# Editing an antibody against a metal-binding protein from Legionella londiniensis

The target is a metal-binding protein from Legionella londiniensis: MKICLKTQALSRETVNVTADIMERMPVHVCAPCRLSCSFEVHKQDSYYLLFMDTKGTLSITCQRCAHPFEYEYHHKTELAVCDSDSTAERLMEQFDCMVIENTQINLLDILTDDLHLFLPEKHEDIQHCHTEIREYLKA

The starting antibody Fv, numbered sequentially along each chain: VH: QVKLQQSGAEFVKAGASVKLSCKTSGYDFTSSAMHWVKQSPGQGLEWIGEINPLFEVTNYNQKFKGKATLTVDKSSSTAYMHLNSLTSEDSAVYYCTSRLGEVDSWGQGTTVTVSS VL: DIELTQSPLSLPVSLGDQASISCTSSQSLGGDFDITDLHWYLQKPGQSPKLLIYTISNRASGVPDRFSGSGSGTDFTLKISRVEAADLGIYFCSQTSQTSITFGGGTKLEIK

Modelled complex:
């Protein structure tokens, strides 16, 4: 899903999309992964700001007990999209940065990268892991 | 049907502040920026700024930075504009508008009269 | 940033006449794939502005086909093929950049 940052910044609109992610999934996340994303693009002097609010119910294979669990994913992304490394270096104190040569981004790539960065690998509380693994750990 | 209902006329003294409201209905309040526009007698239309309600991102005309502050209340689908340190130059009709440049969605205007 | 200059400032007409209003931008607006974001509004006495034409040439809902917009680059025109009494008022052009919005100074369409 390609987004033209220039056109989107001109529209002044919040966009709501549904994304089905099939490629480059983290190994512990069950495919397909369906996410709902609301996003806005805002022009600054020399860069664009991308704001994203992403939600979905995902099935994750716990890397501790090997059993799947449902995870309510909710992540907000604030990304500065720049056309040079020097602009990105200046902005890295305030924002996560992406450097591209044109005004187009692929929203699916950003959503997929966020899954790699922000999903848990295991049950957040060991008490929710399958009973068998908890017994082995005690023994 | 889209409707932007603005608050009533304001008669205030120089140096005071005023907070104008714009209540919306008939569309998803968070789907589009809310803009504020000033119309002075004999000066036409000036864009004050915008606020995108979902992320509450503001963008101001440099002329109005420090003069105007834009906020929203998502639960009531209402946009606000606060004007501080009022002078006679701030006497004008103020409009809110949404979906600017695609759909005719303007409020009815709020007259602010500043007395010395 | 972008400045819009309207001409004429006042346009006296007789009913049934054709009217033509010019809007000139200080910078070129848009390109091949860019949506040119120049718009036209009519403000009748005692009313808020109402959108007539968006993106150079598209009529807003309910706008009669006697209104037409055209132009490219820096020069834009609104034409009214047969002026009616309901068309009297002040016409504004407007542009939306990525960072700001600008209005023209207005053109008053009035009876001779």
């Amino acid at each position: 899903m390609k987004i033209c940052l220039k056109t989107q910044a001109l529209s002044r609109e919040t966009v709501n999309v549904t994304a089905d992610i099939m490629e480059r999934m983290p190994v512990h996340v069950c495919a397909p992964c369906r996410l709902s994303c609301s996003f806005e693009v805002h022009k600054q002097d020399s860069y664009y700001l991308l704001f994203m609010d992403t939600k979905g119910t995902l099935s994750i294979t716990c890397q501790r007990c090997a059993h799947p669990f449902e995870y309510e994913y909710h992540h907000k992304t604030e990304l500065a999209v720049c056309d040079s490394d020097s602009t990105a270096e200046r902005l890295m104190e305030q924002f996560d940065c992406m450097v591209i040569e044109n005004t187009q981004i692929n929203l699916l790539d950003i959503l997929t990268d966020d899954l790699h960065l922000f999903l848990p690998e295991k049950h957040e509380d060991i008490q929710h892991c399958h009973t068998e693994i908890r017994e082995y750990l005690k023994a | 049907q889209v409707k932007l209902q603005q608050s009533g006329a304001e008669f205030v003294k120089a140096g005071a502040s005023v907070k104008l409201s714009c209540k919306t209905s008939g569309y998803d309040f968070t789907s589009s920026a809310m803009h504020w526009v000033k119309q002075s007698p004999g000066q036409g239309l000036e864009w004050i700024g915008e606020i995108n309600p979902l992320f509450e991102v503001t963008n101001y005309n440099q002329k109005f930075k420090g003069k105007a502050t834009l906020t929203v209340d998502k639960s009531s689908s209402t946009a606000y504009m606060h004007l501080n340190s009022l002078t006679s130059e701030d006497s004008a009709v103020y409009y809110c508008t949404s979906r600017l440049g695609e759909v005719d969605s303007w409020g009815q205007g709020t007259t602010v009269t500043v007395s010395s | 940033d972008i400045e819009l200059t309207q001409s004429p400032l006042s346009l006296p007409v007789s009913l049934g006449d054709q009217a033509s209003i010019s809007c000139t931008s200080s910078q070129s607006l848009g390109g091949d794939f860019d949506i040119t974001d120049l718009h036209w509004y009519l403000q009748k006495p005692g009313q808020s502005p109402k959108l007539l034409i968006y993106t150079i040439s598209n009529r807003a809902s309910g706008v009669p086909d006697r209104f037409s917009g055209s132009g490219s680059g820096t020069d834009f025109t609104l034409k009214i093929s047969r002026v009616e009494a309901a068309d009297l008022g002040i016409y504004f052009c407007s542009q939306t950049s990525q960072t700001s919005i600008t209005f023209g100074g207005g053109t008053k369409l009035e009876i001779k």

All structures and binding effects here are computed predictions that only experiments could confirm.

## Heavy-chain Ser31 to Gln and Asn52 to Arg

Ser31, in CDR-H1, shares a backbone hydrogen bond with target Thr14. Asn52, in CDR-H2, rests against target Glu40 and His42. Changing both is predicted to be advantageous, and this variant becomes the incumbent, the best design so far.

Gln31 keeps the backbone bond and adds a hydrogen bond to target Asn16. Arg52 forms a salt bridge with Glu40 and hydrogen-bonds to His42 and the target backbone at Glu13 and Val41. Longer reach may help, though this variant cannot separate the edits.

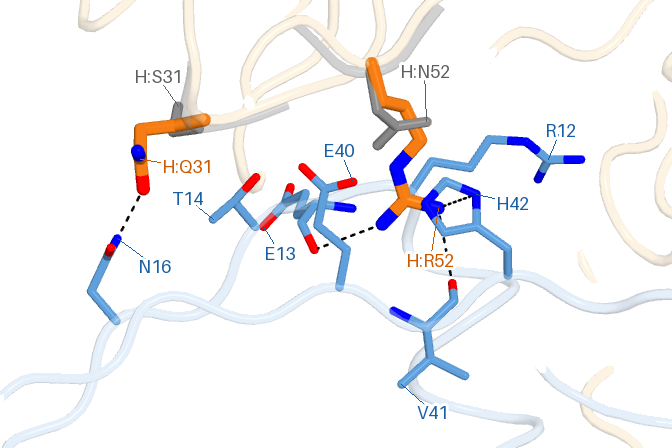
Heavy-chain Ser31 to Gln and Asn52 to Arg near target Thr14, Asn16, Glu40 and His42, with old side chains gray, new ones orange and target residues blue. These views use one predicted model apiece and draw its polar contacts as dashes; the text follows the consensus of the predictions, so the two can differ.

## Light-chain Asp37 to Tyr

Asp37, in CDR-L1, has no lasting contact with the target. Tyrosine here is predicted to be advantageous and joins the incumbent. Its ring lies against target Leu10, probably covering a hydrophobic side chain that a short, charged residue suits poorly.

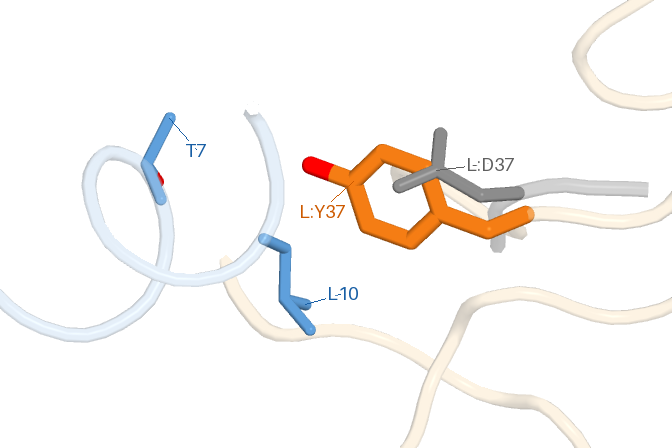
Light-chain Asp37 to Tyr, with target Thr7 and Leu10.

## Light-chain Gln98 to Glu

Gln98, in CDR-L3, hydrogen-bonds through its backbone to target Arg12. The edit is predicted to be tolerated, with no real gain, so Gln98 stays. Glutamate keeps that bond, which needs no particular side chain.

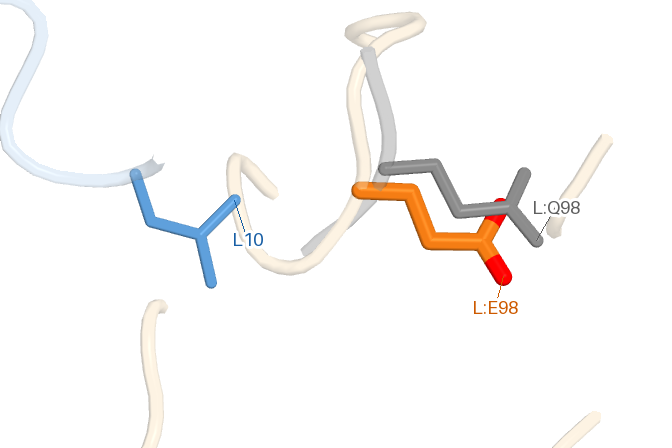
Light-chain Gln98 to Glu, with target Leu10.

## Light-chain Asp32 to Phe

Asp32, in CDR-L1, forms a salt bridge with target Lys6. The prediction for phenylalanine is damaging. The ring finds no steady partner, so a charge pair seems to be lost for nothing.

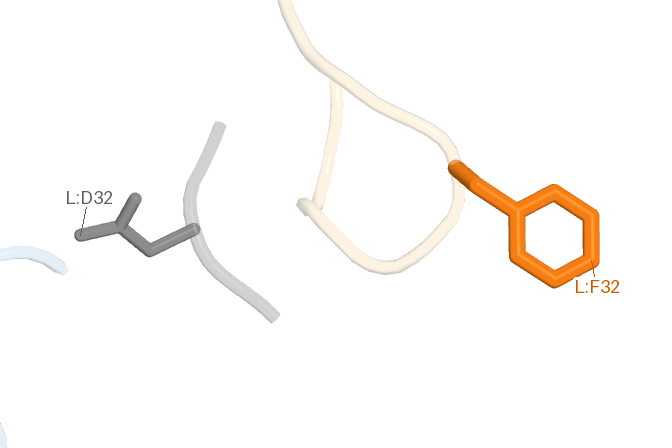
Light-chain Asp32 to Phe, with the old binder laid onto the new pose.

## Heavy-chain Arg52 to His and Phe55 to Met

Arg52 lies against target Arg12, Glu40 and His42 and bonds to the Val41 backbone. Phe55, also in CDR-H2, spreads across target Phe39, Glu40 and Phe51 through Asp53. Together the edits are predicted to be severely damaging.

His52 loses Glu40 and Val41, while Met55 loses Phe39. A flexible side chain may cover these strands less well than a flat ring, but either edit could be responsible.

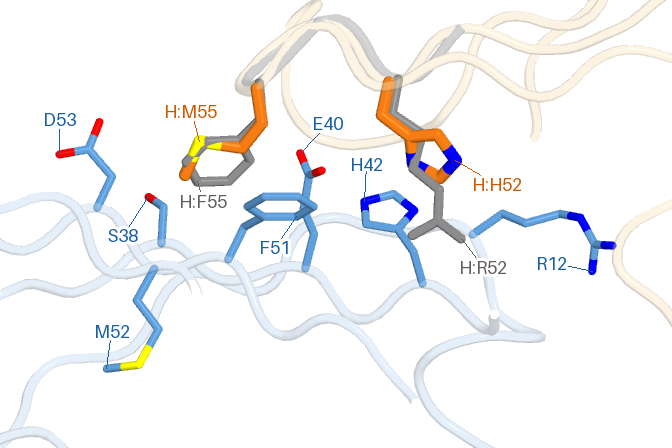
Heavy-chain Arg52 to His and Phe55 to Met, with target Arg12, Glu40, His42 and Phe51.

## Heavy-chain Phe55 to Val and Leu100 to Ile, light-chain Phe33 to Asp

Phe55 covers the target's strands, Leu100 in CDR-H3 touches target Glu13, and Phe33 in CDR-L1 touches target Cys4. This combination is predicted to be highly damaging.

Val55 reaches only Phe51, Ile100 merely grazes Glu13, and Asp33 hydrogen-bonds to target Thr7. The shrunken footprint at 55 is a likely cause, though it is not isolated.

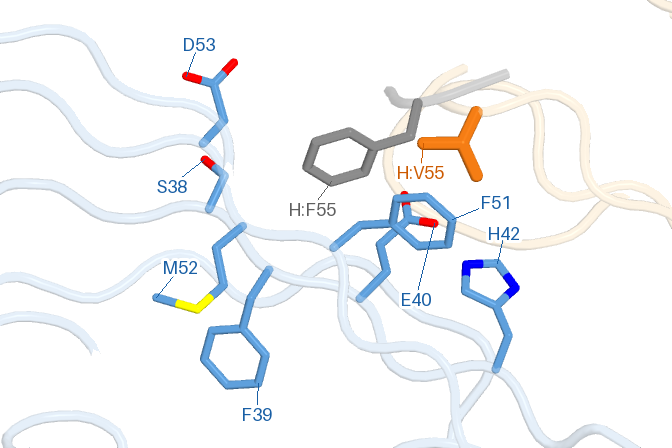
Heavy-chain Phe55 to Val, with target Phe39, Glu40, Phe51, Met52 and Asp53.

## Heavy-chain Arg52 to Ala, light-chain Gln98 to Glu

Arg52 spans target Arg12, Glu40 and His42, while Gln98 bonds to Arg12. The pair is predicted to be tolerated, and the incumbent stands.

Glu98 keeps its bond, but Ala52 only brushes Glu40 and His42. The contacts do not explain why losing so much costs so little.

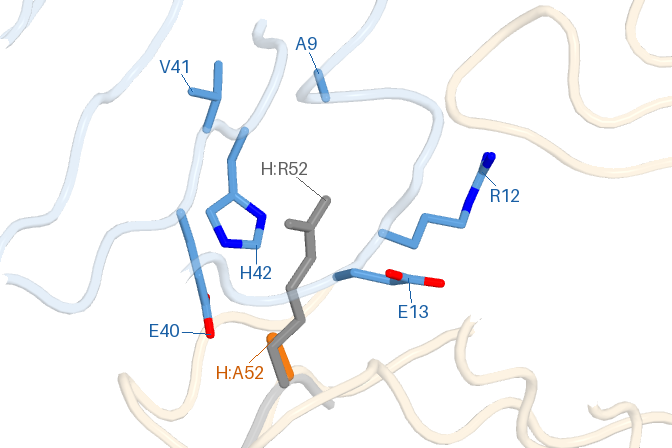
Heavy-chain Arg52 to Ala, with target Arg12, Glu40, Val41 and His42.

## Heavy-chain Arg52 to Gly, light-chain Gln98 to Ile

The same residues, both in contact with target Arg12, now become glycine and isoleucine. The predicted effect is damaging.

Gly52 hardly reaches Glu40, while Ile98 keeps the backbone bond and settles against target Lys6, Leu10 and Lys43. Since alanine was tolerated at 52, lost arginine contacts are an incomplete explanation. Glycine may loosen the loop, or isoleucine may disturb CDR-L3.

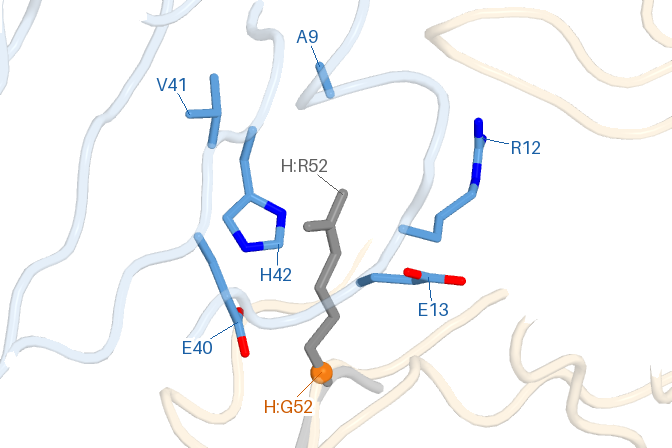
Heavy-chain Arg52 to Gly, with target Arg12, Glu40, Val41 and His42.

## Heavy-chain Gln31 to Ser and Arg52 to Gln

Gln31 contacts target Thr14 and Asn16, and Arg52 bonds to the target's Val41 backbone. These edits are predicted to be tolerated, without displacing the incumbent.

Ser31 retains the backbone bond to Thr14. Gln52 fills a similar space to arginine and hydrogen-bonds to target Glu40, suggesting that positive charge is optional here.

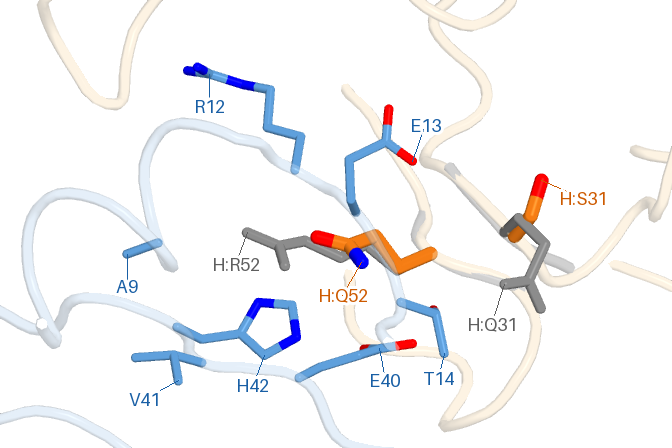
Heavy-chain Gln31 to Ser and Arg52 to Gln, with target Arg12, Thr14, Glu40 and His42.

## Heavy-chain Glu50 to Leu, light-chain Gln98 to Glu

Glu50, in CDR-H2, forms a salt bridge with target Arg12, which Gln98's backbone also holds. This variant is predicted to be strongly damaging.

Leu50 touches Arg12 but cannot balance its charge. Glu98 gains contacts, including a hydrogen bond to target Tyr48, and was tolerated alone, so the lost salt bridge is the probable cause.

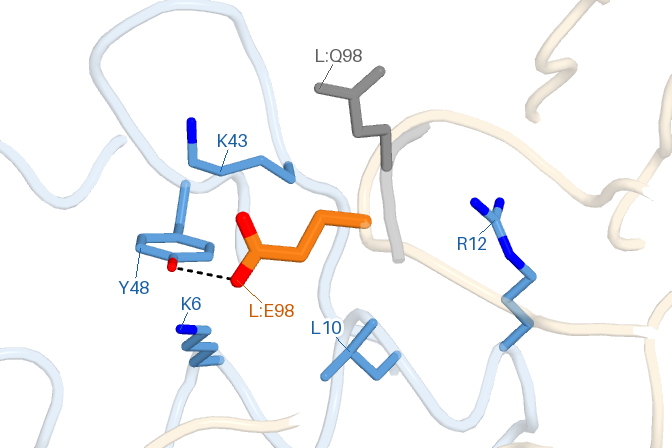
Light-chain Gln98 to Glu, with target Lys6, Leu10, Arg12, Lys43 and Tyr48.

## Heavy-chain Gln31 to Ser

Gln31 bonds to target Asn16 and the Thr14 backbone. Restoring serine alone is predicted to be neutral, leaving the incumbent in place.

Only the backbone bond remains, and it appears sufficient. This points to Arg52 as the source of the first variant's gain, even though alanine and glutamine could stand in for it.

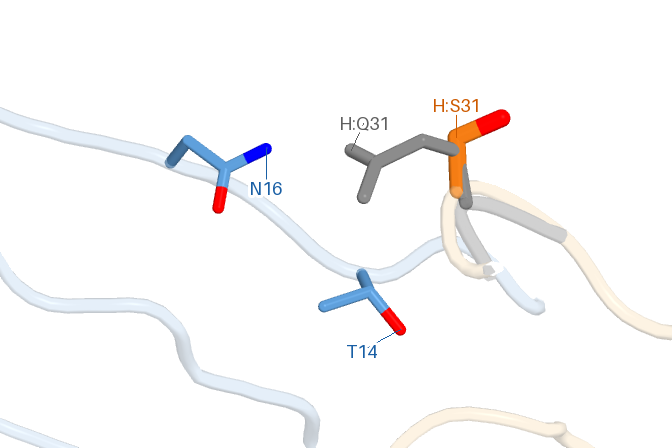
Heavy-chain Gln31 to Ser, with target Thr14 and Asn16.

## Heavy-chain Thr30 to Val and Leu100 to Val

Thr30, in CDR-H1, bonds through its backbone to target Thr14, and Leu100 rests on target Glu13. The valines are predicted to be very damaging.

Val30 loses its bond and Val100 loses steady contact. Hydrogen bonds from heavy-chain Ala33, Arg52 and Gly101 also vanish, suggesting that one or both edits shift the loops out of alignment with the target.

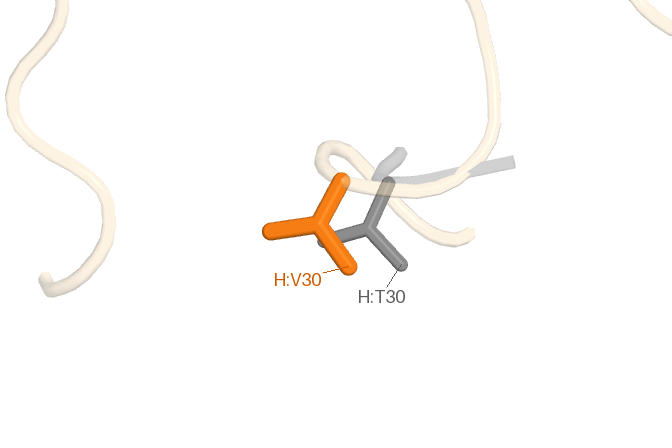
Close-up of heavy-chain Thr30 to Val.

## Light-chain Ile101 to Gln

Ile101, in CDR-L3, sits against target Arg12. On its own, glutamine is predicted to be severely damaging. It still touches Arg12, so the contacts leave the loss unexplained. A branched hydrophobic side chain may better support the pocket around that arginine.

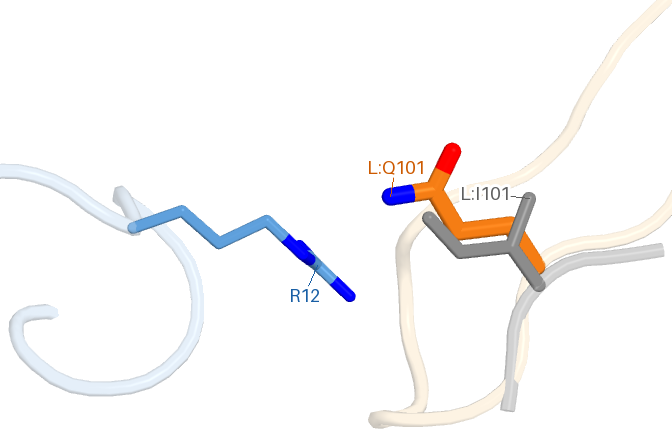
Light-chain Ile101 to Gln, with target Arg12.

## Heavy-chain Ser32 to Arg and Arg52 to Lys

Ser32, in CDR-H1, lightly touches target Arg12 and Glu13, while Arg52 bonds to the target's Val41 backbone. The pair is predicted to be highly damaging.

Lys52 keeps the packing but loses that bond, as tolerated replacements also did. Suspicion therefore falls on Arg32, which puts bulk and positive charge near Arg12, although it is never tested alone.

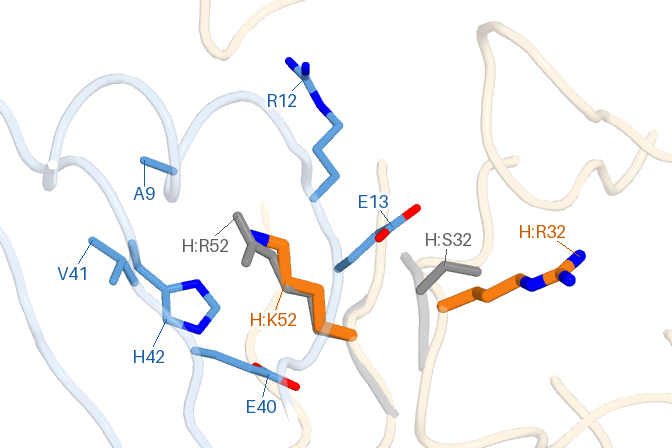
Heavy-chain Ser32 to Arg and Arg52 to Lys, with target Arg12, Glu13, Glu40 and Val41.

## Heavy-chain Arg99 to Trp, light-chain Thr96 to Pro and Ser97 to Ala

Arg99, in CDR-H3, skims target Glu13. In CDR-L3, Thr96 bonds through its backbone to target Arg12, and Ser97 grazes target Leu10. The prediction is strongly damaging.

Trp99 makes no stable contact, while Pro96 and Ala97 preserve the old ones. Such small contact changes explain little, though a bulky ring or rigid proline could strain the loops.

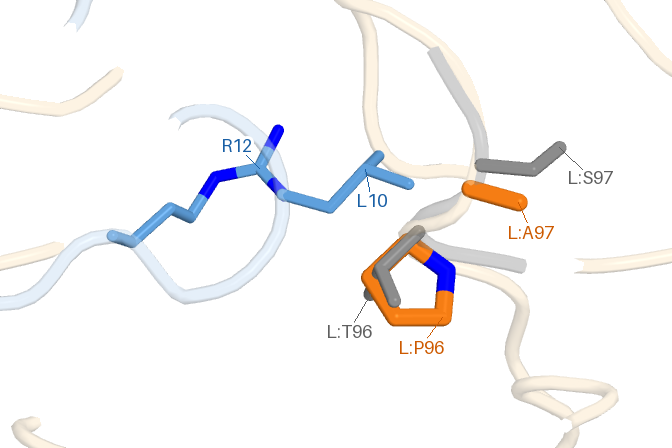
Light-chain Thr96 to Pro and Ser97 to Ala, with target Leu10 and Arg12.

## Heavy-chain Gln31 to Ser and Leu54 to Tyr, light-chain Phe33 to Asp

Gln31 contacts target Thr14 and Asn16. Leu54, in CDR-H2, only brushes target Thr14, Ser38 and Glu40, and Phe33 touches target Cys4. This set is predicted to be advantageous, and all its edits enter the incumbent.

Tyr54 lies against Thr14 and Ser38 and hydrogen-bonds to target Asp53, while Asp33 bonds to target Thr7. Heavy-chain Asn59 also gains a bond to target His42. Ser31 was neutral alone, so the gain probably comes from Tyr54, Asp33 or both, each adding a polar contact.

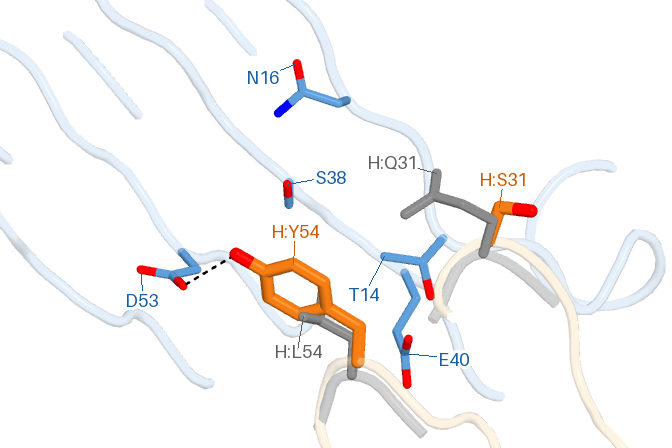
Heavy-chain Gln31 to Ser and Leu54 to Tyr, with target Thr14, Asn16, Ser38 and Asp53.

## Heavy-chain Asn59 to Tyr, light-chain Asp33 to Pro

Asn59, in CDR-H2, hydrogen-bonds to target His42, and Asp33 to target Thr7. Replacing both is predicted to be tolerated, so the incumbent remains.

Tyr59 bonds to His42 and target Gln44, while Pro33 makes no steady contact. A gain may offset a loss, or neither position may matter much.

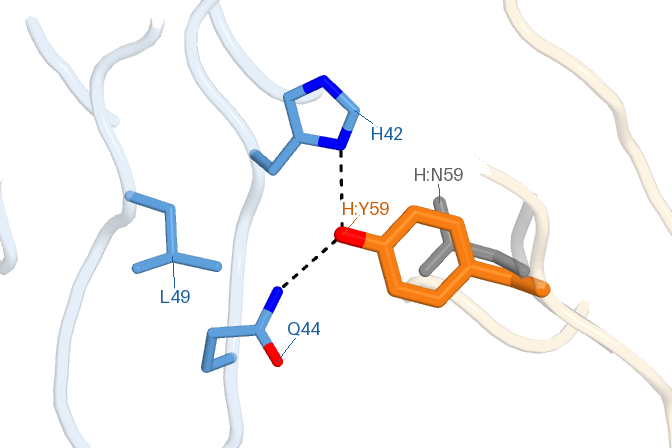
Heavy-chain Asn59 to Tyr, with target His42, Gln44 and Leu49.

## The resulting design

The best design carries heavy-chain Arg52 and Tyr54 with light-chain Asp33 and Tyr37. It is predicted to be highly advantageous relative to the start, with a confidently modelled interface.

Its sequence: VH: QVKLQQSGAEFVKAGASVKLSCKTSGYDFTSSAMHWVKQSPGQGLEWIGEIRPYFEVTNYNQKFKGKATLTVDKSSSTAYMHLNSLTSEDSAVYYCTSRLGEVDSWGQGTTVTVSS VL: DIELTQSPLSLPVSLGDQASISCTSSQSLGGDDDITYLHWYLQKPGQSPKLLIYTISNRASGVPDRFSGSGSGTDFTLKISRVEAADLGIYFCSQTSQTSITFGGGTKLEIK

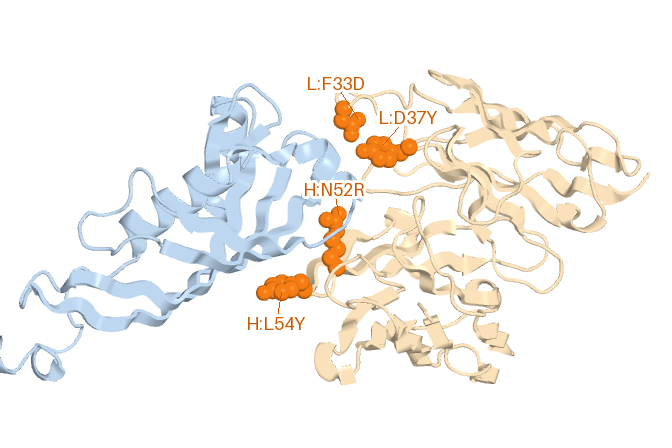
The final complex, with the target pale blue, the binder pale orange and side chains that differ from the start as orange spheres.

## What this target wants

The predictions favor enclosing target Arg12 with an acid at heavy-chain 50, hydrophobic isoleucine at light-chain 101, and backbone hydrogen bonds from heavy-chain Ala33 and CDR-L3. They also favor tyrosine at light-chain 37 over target Leu10 and an acid at light-chain 32 for target Lys6.

On the target's strands, the evidence from combined edits favors aromatic rings at heavy-chain 54 and 55. Arginine suits heavy-chain 52, though glutamine and alanine appear acceptable. Heavy-chain 31 takes serine or glutamine, and light-chain 98 takes glutamine or glutamate.

The predictions argue against removing either acid or making light-chain 101 polar. Less certainly, they discourage shrinking heavy-chain Phe55, putting arginine at heavy-chain 32, or disturbing the loops around target Arg12 to Thr14.